The target is a cyclophilin-like fold protein from Sedimentibacter sp.

Target sequence: MQTVNIQAGDKNFTVVMYDNGSAHTIAQEMPFTLNMDDFASQEKVTKLSFDLPSTSTVVPAAINAGYIYLWSGNNLVLFYTTFSNSYSYVPIGYITDVFGLTDALGSDSVEVTFSIK

Starting minibinder sequence: QNFLPPIDKKTLKKLEDGKYQFEHKNKIYVVDASGKPYPAEVYDAKTGKFVKFARATEENVKKLQ

This is the structural model for those sequences.
């Protein structure tokens, strides 16, 4: 499994990437910066500009803060809250230490930079 | 938050997998009504280009179903 960095503002977080086609493709496109919109005070979301391979989905019983998924094709979602889930996602990765994540992401749109460690 | 505009049942279509589609002012809204927070994707009706994300309320979902 590969580790990457995400930066929001002056804060950095370590992400462990899963070993699947979509996660691999996303990592190969790094480094990049995304302007992510807030959705439902639960997650930051943006539509990626590049194609992703077909990858198996899961329906996790709970979403946990710090987890990163794809929703509905190429929509990258970074969750910063924990809640019960019924949606299908492609698992991408997870932040190893979420301390300070919510504050770093803020309540509005945020630029998030992804890079290989 | 971008909430849905008024739902025009004349353009309403049921899609697969708990999704619904309707049109409003030259935009196509594709709503996933499977569960909260009822996310939606908005597309330009002429070009098919993605415009923005939106969100349905519980009241919206009741009208869709």
């Amino acid at each position: 499994m590969q580790t990457v960095n995400i930066q929001a503002g002056d804060k950095n977080f370590t992400v462990v990437m899963y070993d699947n086609g979509s996660a691999h493709t996303i990592a190969q496109e790094m480094p990049f910066t995304l302007n992510m919109d807030d959705f439902a005070s639960q997650e930051k979301v943006t539509k990626l500009s590049f194609d992703l391979p077909s990858t198996s989905t899961v329906v996790p019983a709970a979403i946990n803060a710090g987890y990163i998924y794809l929703w509905s094709g190429n929509n990258l979602v970074l969750f910063y809250t924990t809640f019960s889930n019924s949606y299908s996602y492609v698992p991408i990765g997870y932040i190893t230490d979420v301390f300070g994540l919510t504050d770093a992401l803020g309540s509005d749109s945020v630029e998030v930079t992804f890079s290989i460690k | 938050q971008n909430f849905l505009p008024p739902i025009d049942k004349k353009t309403l279509k049921k899609l697969e997998d708990g999704k619904y589609q309707f049109e409003h002012k030259n935009k196509i809204y594709v709503v996933d009504a499977s569960g909260k927070p009822y996310p939606a994707e908005v597309y330009d009706a002429k070009t098919g280009k993605f415009v923005k994300f939106a969100r349905a309320t519980e009241e919206n979902v009741k009208k869709l179903q």

All the structures and binding effects described here are computed predictions, and none has been measured.

Is the Q1I+Y38K+F53E mutant worth pursuing for binding? No, it is predicted to bind far worse than the starting design, which stays the lead. The binder's Gln1 and Tyr38 only graze the target, but its Phe53, on strand 5, rests against target Val45, Thr46, Trp71 and Asn75. The mutant cannot be placed reliably. A carboxylate on that largely nonpolar patch is a likely cause, though the mutations are not tested separately.

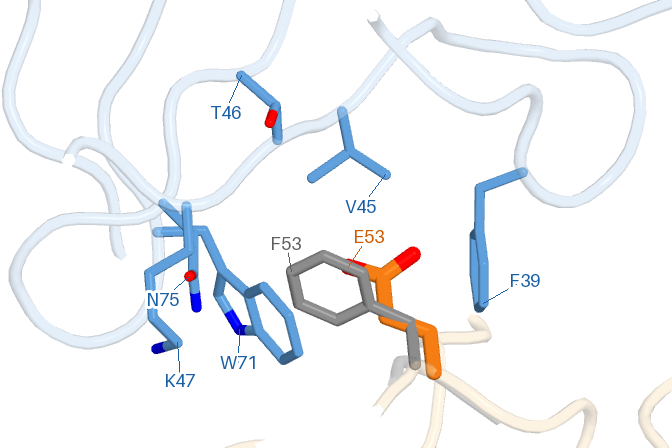
F53E laid onto the earlier pose near target Val45, Thr46, Trp71 and Asn75, with the old side chain gray, the new one orange and target residues blue. Here and below, any dashes link polar atoms that lie close in one sampled model; the text counts only contacts that most of the models share.

What does G35K+E41K+F50K do to the strength of the complex? It weakens the predicted complex, so the starting design is kept. The binder's Glu41 forms a salt bridge with target Lys47 and hydrogen bonds with Ser72 and Asn75. Binder Phe50 also leans on Lys47, while the backbone of binder Gly35 bonds to target Tyr87. No dependable binding mode emerges, perhaps because the new lysines surround an already positive residue with like charge.

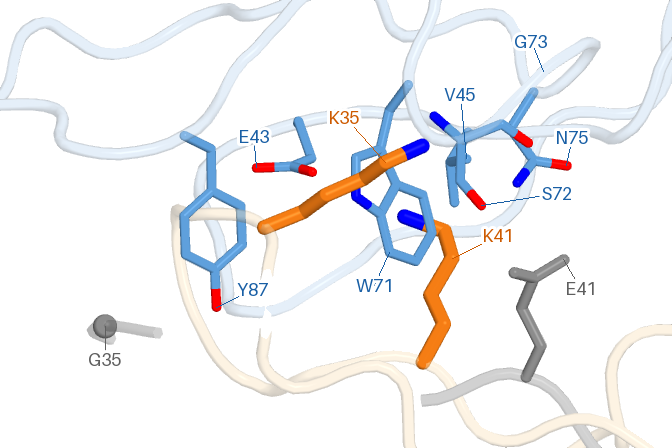
E41K and G35K laid onto the earlier pose near target Ser72, Asn75 and Tyr87.

Could P37V+Y38F+R55M cost the binder some of its grip on the target? Yes, the modelled grip loosens greatly, and the mutant is dropped. Binder Pro37, in a loop, and Arg55, on strand 5, both cover target Phe39 and Ala40, whereas binder Tyr38 just brushes target Tyr87. The mutant's position is uncertain. All the replacements are hydrophobic, which suggests that nonpolar character alone is not enough here.

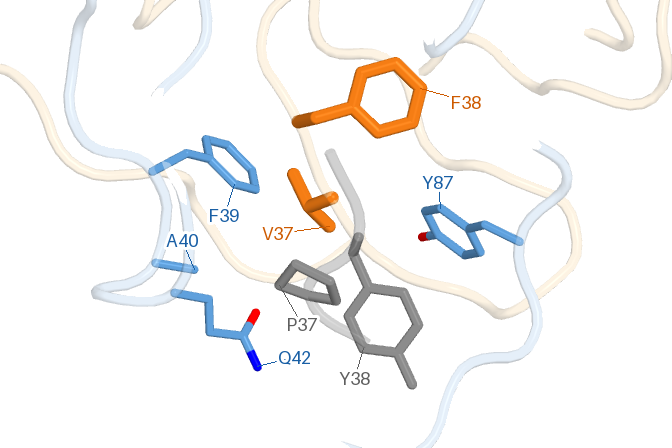
P37V and Y38F laid onto the earlier pose near target Phe39, Ala40 and Tyr87.

Does N2S weaken or strengthen binding to the target? It strengthens predicted binding, and this mutant becomes the current lead. Neither asparagine nor serine at this loop position near the binder's N-terminus keeps a steady contact with the target, so the contacts do not explain the gain.

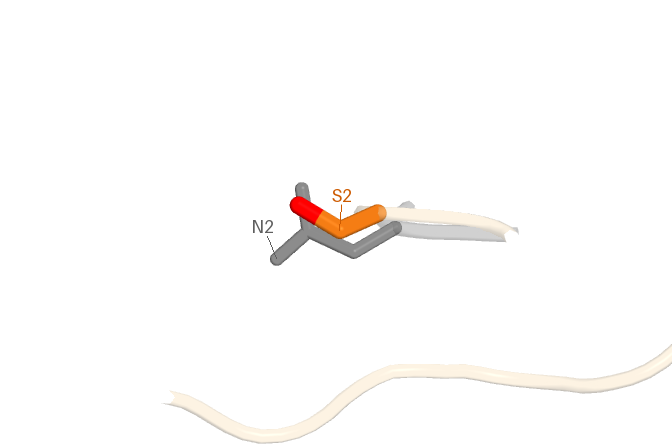
N2S, with no target residue close enough to draw.

Does P37Y+P39R+F53Y give the target a stronger partner than the current lead? Yes, a stronger one is predicted, and all three mutations are carried forward. On binder strand 4, Pro39 lies against target Phe39, Trp71 and Tyr87. Arg39 still meets Phe39 and Trp71, but adds a salt bridge to target Glu43, a backbone hydrogen bond to Tyr87, and both packing and a hydrogen bond with Tyr89. Its long stem and charged tip seem suited to an acid set among aromatic rings.

Binder Tyr53 keeps the old phenylalanine's contacts, reaches target Phe39, and hydrogen-bonds to target Asn75 and the backbone of Lys47. Binder Tyr37 leaves target Phe39 and Ala40 for Phe83. Elsewhere, binder Asp32 engages target Trp71 and binder Lys36 meets target Ser86, while binder Glu41 loses its bond to target Ser72. No single mutation can be given the credit.

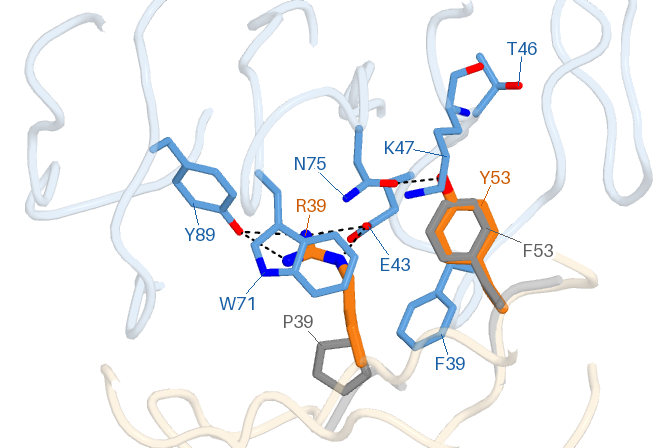
F53Y and P39R with target Phe39, Glu43, Lys47, Trp71, Asn75 and Tyr89.

Is Y37P+F50Y affinity-enhancing, affinity-reducing or neutral? It is predicted to be affinity-enhancing and takes over as the current lead. Restoring the binder's Pro37 trades target Phe83 for Phe39, Ala40 and Gln42, plus a backbone hydrogen bond to Tyr87. Binder Tyr50 leans on target Lys47 just as phenylalanine does. The gain comes even though binder Lys36 stops packing against target Ser86 and binder Tyr38 loses a backbone bond to target Tyr87. The compact proline may fit this spot better, but its effect is not isolated.

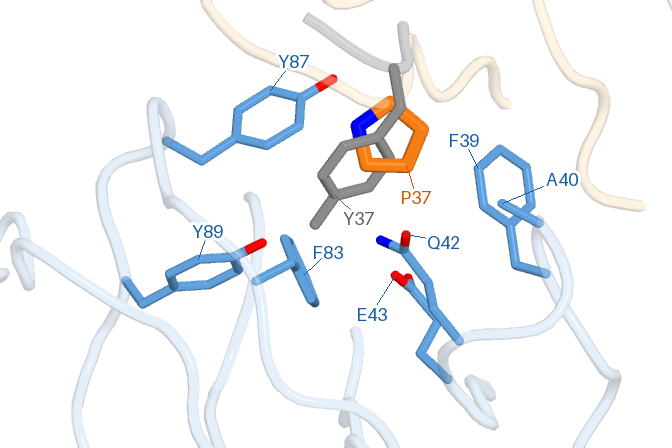
Y37P with target Phe39, Ala40, Gln42, Phe83 and Tyr87.

Is the Q21K mutant worth pursuing? Not for binding, which is predicted to stay about the same, so the current lead keeps Gln21. This position on binder strand 2 has no lasting target contact with either side chain, and the added charge seems to matter little.

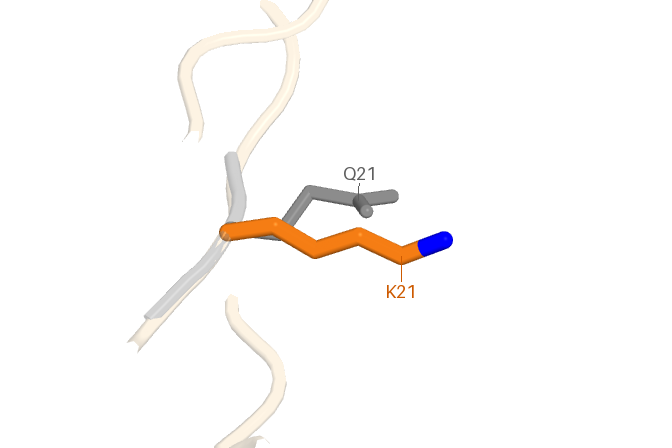
Q21K, with no target residue near enough to show.

What does R39P+Y53F+R55Q do to the strength of the complex? It weakens the computed complex severely and is not kept. The mutations remove the binder's Arg39 salt bridge to target Glu43, its Tyr53 hydroxyl near target Lys47 and Asn75, and its long Arg55 side chain over target Phe39 and Ala40. No convincing pose results. Since the starting design does form an interface with Pro39 and Phe53, losing Arg55 may be part of the trouble.

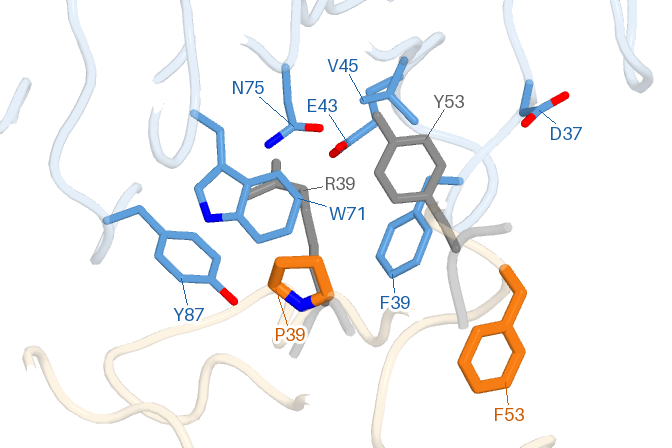
R39P and Y53F laid onto the earlier pose near target Phe39, Glu43, Trp71 and Asn75.

Could D32L+S34T+R55Q cost the binder some of its grip? Yes, the predicted grip is far looser, and the current lead stands. Asp32, on binder strand 3, nestles against target Trp71 and Tyr87, bonding to the first and, through its backbone, to the second. Binder Ser34 only skims target Ser86 and Tyr87. The mutant has no well-defined placement. Leucine cannot accept a side-chain hydrogen bond, but the binder's Arg55 is again missing too, so either change could be responsible.

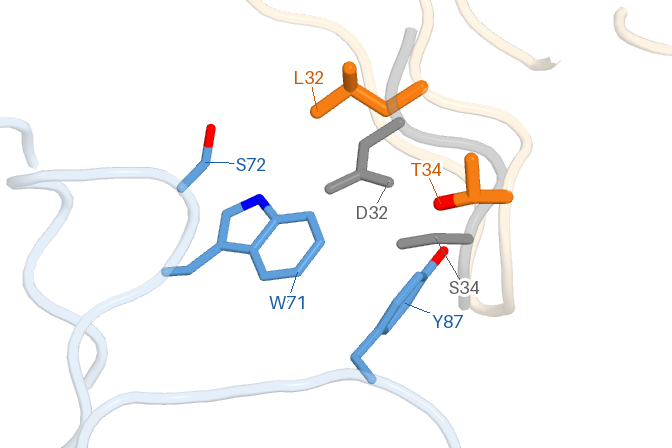
D32L and S34T with target Trp71, Ser72 and Tyr87.

Does Q1R+D32S+Y53A weaken or strengthen binding? It sharply weakens predicted binding and is set aside. In the current lead, binder Gln1 hydrogen-bonds to the backbone of target Ala40, Asp32 bonds to target Trp71, and Tyr53 spreads across target Phe39, Val45, Thr46, Trp71 and Asn75. The mutant does not settle reliably on the target. Shrinking a tyrosine to alanine would leave much of that patch uncovered, though the other mutations may add to the loss.

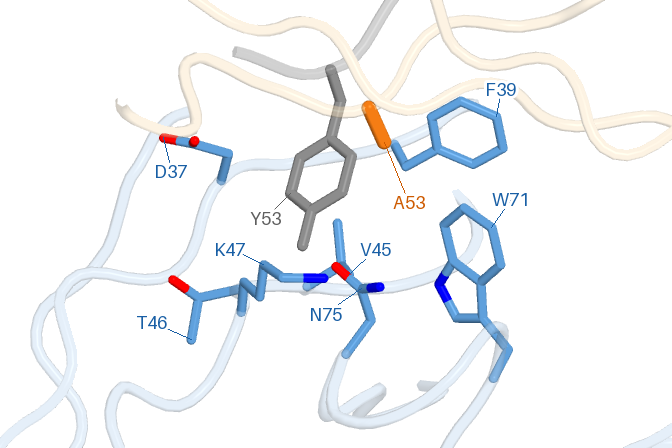
Y53A with target Phe39, Val45, Thr46, Lys47, Trp71 and Asn75.

Does D32S+R39G+E41S give the target a stronger partner than the current lead? No, the prediction is for a much weaker one, and the lead is unchanged. The binder's Asp32, Arg39 and Glu41 all touch target Trp71, and the last two form salt bridges with target Glu43 and Lys47, respectively. No trustworthy pose is found. Serine and glycine are small and uncharged, so they probably give up both the charge pairing and the enclosure of the tryptophan.

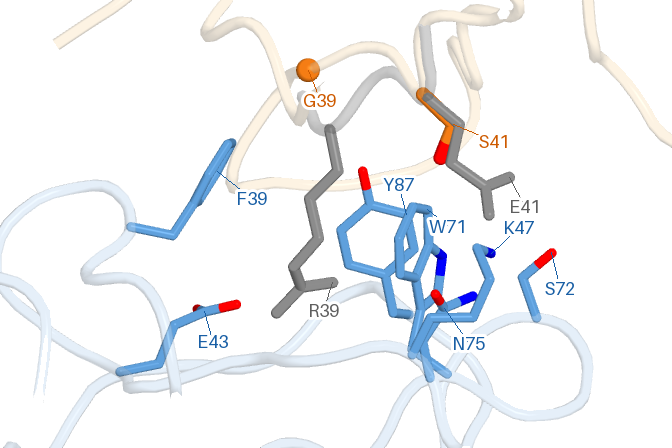
R39G and E41S laid onto the earlier pose near target Glu43, Lys47 and Trp71.

Is K19V affinity-enhancing, affinity-reducing or neutral? It is predicted to be strongly affinity-reducing, so Lys19 stays. In the current lead, this lysine on binder strand 2 hydrogen-bonds to Ser72 in a target loop, whereas valine makes no steady contact. Because the mutation stands alone, the loss belongs to this position. A short nonpolar side chain presumably lacks both the reach and the donor group needed.

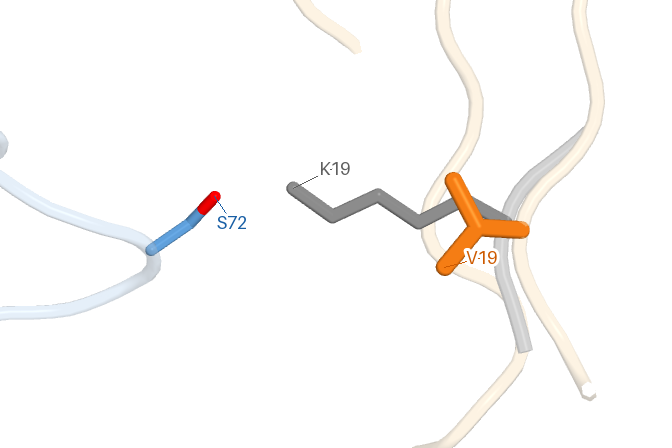
K19V with target Ser72.

Is the V51I mutant worth pursuing? Not on its own, as predicted binding is essentially unchanged and the current lead is retained. Neither side chain at this position on binder strand 5 holds a contact with the target. Nearby, binder Tyr53 gains a hydrogen bond to the backbone of target Thr46 while binder Glu41 loses one to target Asn75, and these shifts may offset each other.

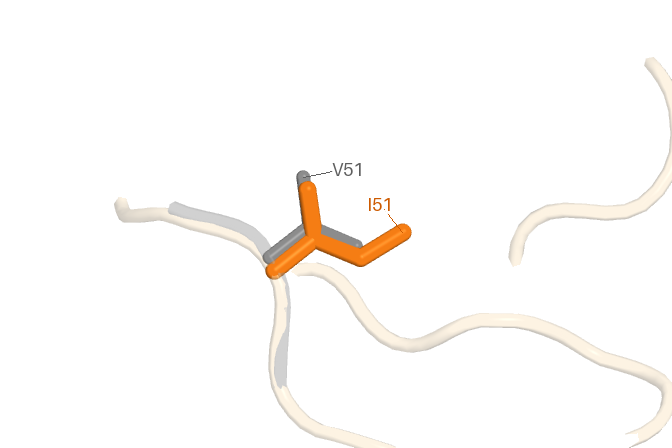
V51I, with no target residue within drawing distance.

What does N26G+Y50F+V51I do to the strength of the complex? It strengthens the modelled complex, and this mutant becomes the current lead. Binder positions 26 and 51 have no regular target contact before or after, and Phe50 rests on target Lys47 as Tyr50 does. The contacts therefore offer no explanation. Glycine might ease the binder's loop at position 26, but that is conjecture. V51I alone is about neutral, which points to the other mutations or to the combination.

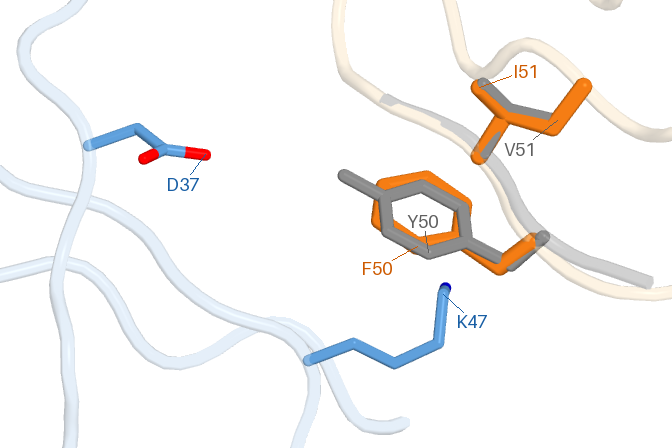
Y50F and V51I with target Asp37 and Lys47.

Could K19H+K36L cost the binder some of its grip? Yes, the computed grip loosens a great deal, and neither mutation is kept. Binder His19 only grazes target Ser72, losing the lysine's hydrogen bond. Binder Leu36 preserves the backbone bond that Lys36 makes to target Ser86. Meanwhile, binder Tyr53 gains contact with target Phe39, and binder Arg39 stops packing against target Tyr89. Together with K19V, this suggests that position 19 needs lysine's reach, although K36L may contribute.

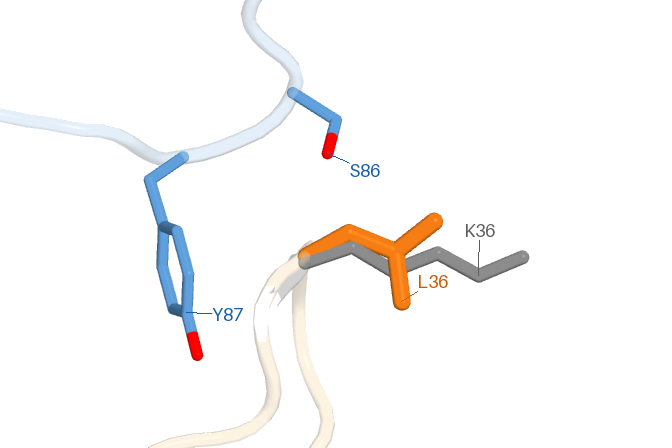
K36L with target Ser86 and Tyr87.

Does D32S weaken or strengthen binding? It weakens predicted binding, so the current lead keeps Asp32. Binder Ser32 retains the packing and backbone bond with target Tyr87 but loses all contact with target Trp71. Binder Arg39 also gives up its backbone bond to Tyr87 and its packing against target Tyr89, while binder Tyr53 picks up target Phe39. Aspartate's carboxylate seems better able to reach the tryptophan's ring NH, and may help steady the neighboring contacts.

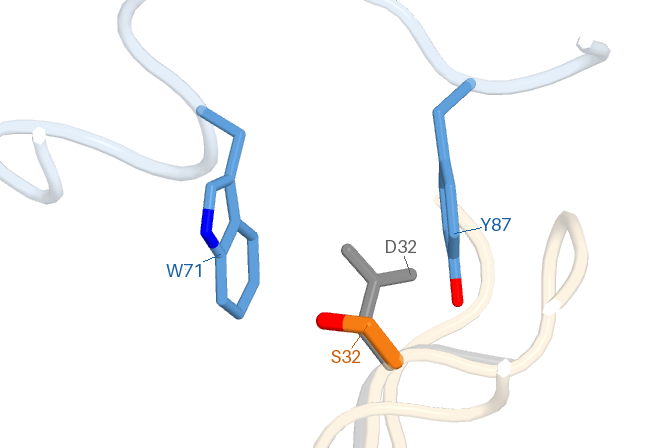
D32S with target Trp71 and Tyr87.

Does R39K+A54T+R55L give the target a stronger partner than the current lead? No, a far weaker one is expected, and the mutant is dropped. Binder Lys39 keeps most of arginine's interactions, including the salt bridge to target Glu43, but no longer lies against target Tyr89. Binder position 54 just brushes target Phe39 either way, and Leu55 holds Phe39 but loses target Ala40. Contact with target Phe39 is also lost by binder Pro37 and gained by Tyr53. These modest shifts do not fully explain so large a drop, though arginine's length and flat tip may matter at either site.

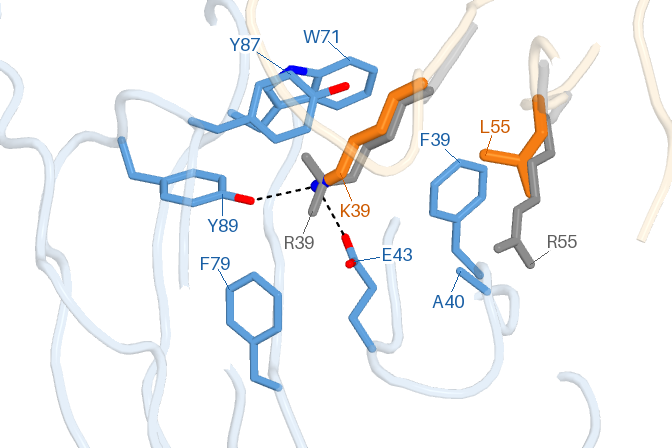
R39K and R55L with target Phe39, Ala40, Glu43, Trp71 and Tyr89.

Is P37F+E41W+F50W affinity-enhancing, affinity-reducing or neutral? It is predicted to be heavily affinity-reducing, and the current lead stays. Binder Pro37 fits against target Phe39, Ala40 and Gln42, Glu41 pairs with target Lys47 and bonds to Asn75, and Phe50 flanks that same lysine. The mutant cannot be positioned with confidence. Tryptophan cannot replace the salt bridge, and the larger rings may crowd the interface.

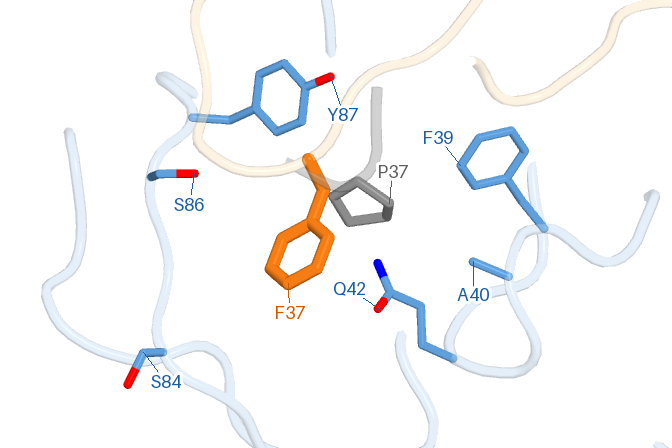
P37F laid onto the earlier pose near target Phe39, Ala40, Gln42 and Tyr87.

The best design overall carries N2S+N26G+P39R+V51I+F53Y relative to the start. Its interface is modelled with confidence, and it is predicted to bind far better than the starting design.

Final sequence: QSFLPPIDKKTLKKLEDGKYQFEHKGKIYVVDASGKPYRAEVYDAKTGKFIKYARATEENVKKLQ

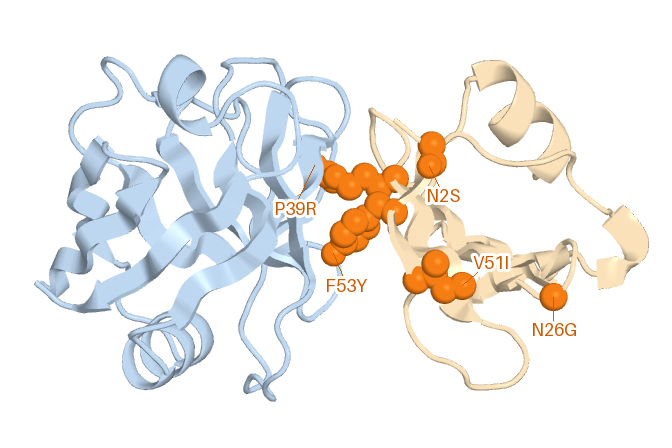
The whole final complex, with the target pale blue, the binder pale orange and side chains that differ from the start as orange spheres.

The predictions favor a binder that covers the target's aromatic Phe39, Trp71, Tyr87 and Tyr89 while satisfying the polar groups around them. That means arginine at binder position 39 to lie among the rings and pair with target Glu43, and tyrosine at 53 to cover target Val45, Thr46 and Trp71 while bonding to Asn75 and the Lys47 backbone. Binder Glu41 and Phe50 suit target Lys47, and binder Pro37 and Arg55 suit target Phe39 and Ala40. These preferences come from combined mutations. Single mutations give firmer support to binder Lys19, which reaches target Ser72, and Asp32, which bonds to target Trp71. The binder's backbone at positions 32, 35, 36, 37 and 39 also bonds to the target's Ser86–Tyr87 loop.

The predictions disfavor shortening binder Lys19 or Asp32. They also go against mutants that replace Arg55, put a small or acidic residue at 53, bring positive charge next to target Lys47, or add bulk at 37, 41 and 50 together. Positions away from the interface still deserve a try, since a serine at binder position 2 improves predicted binding without any steady target contact.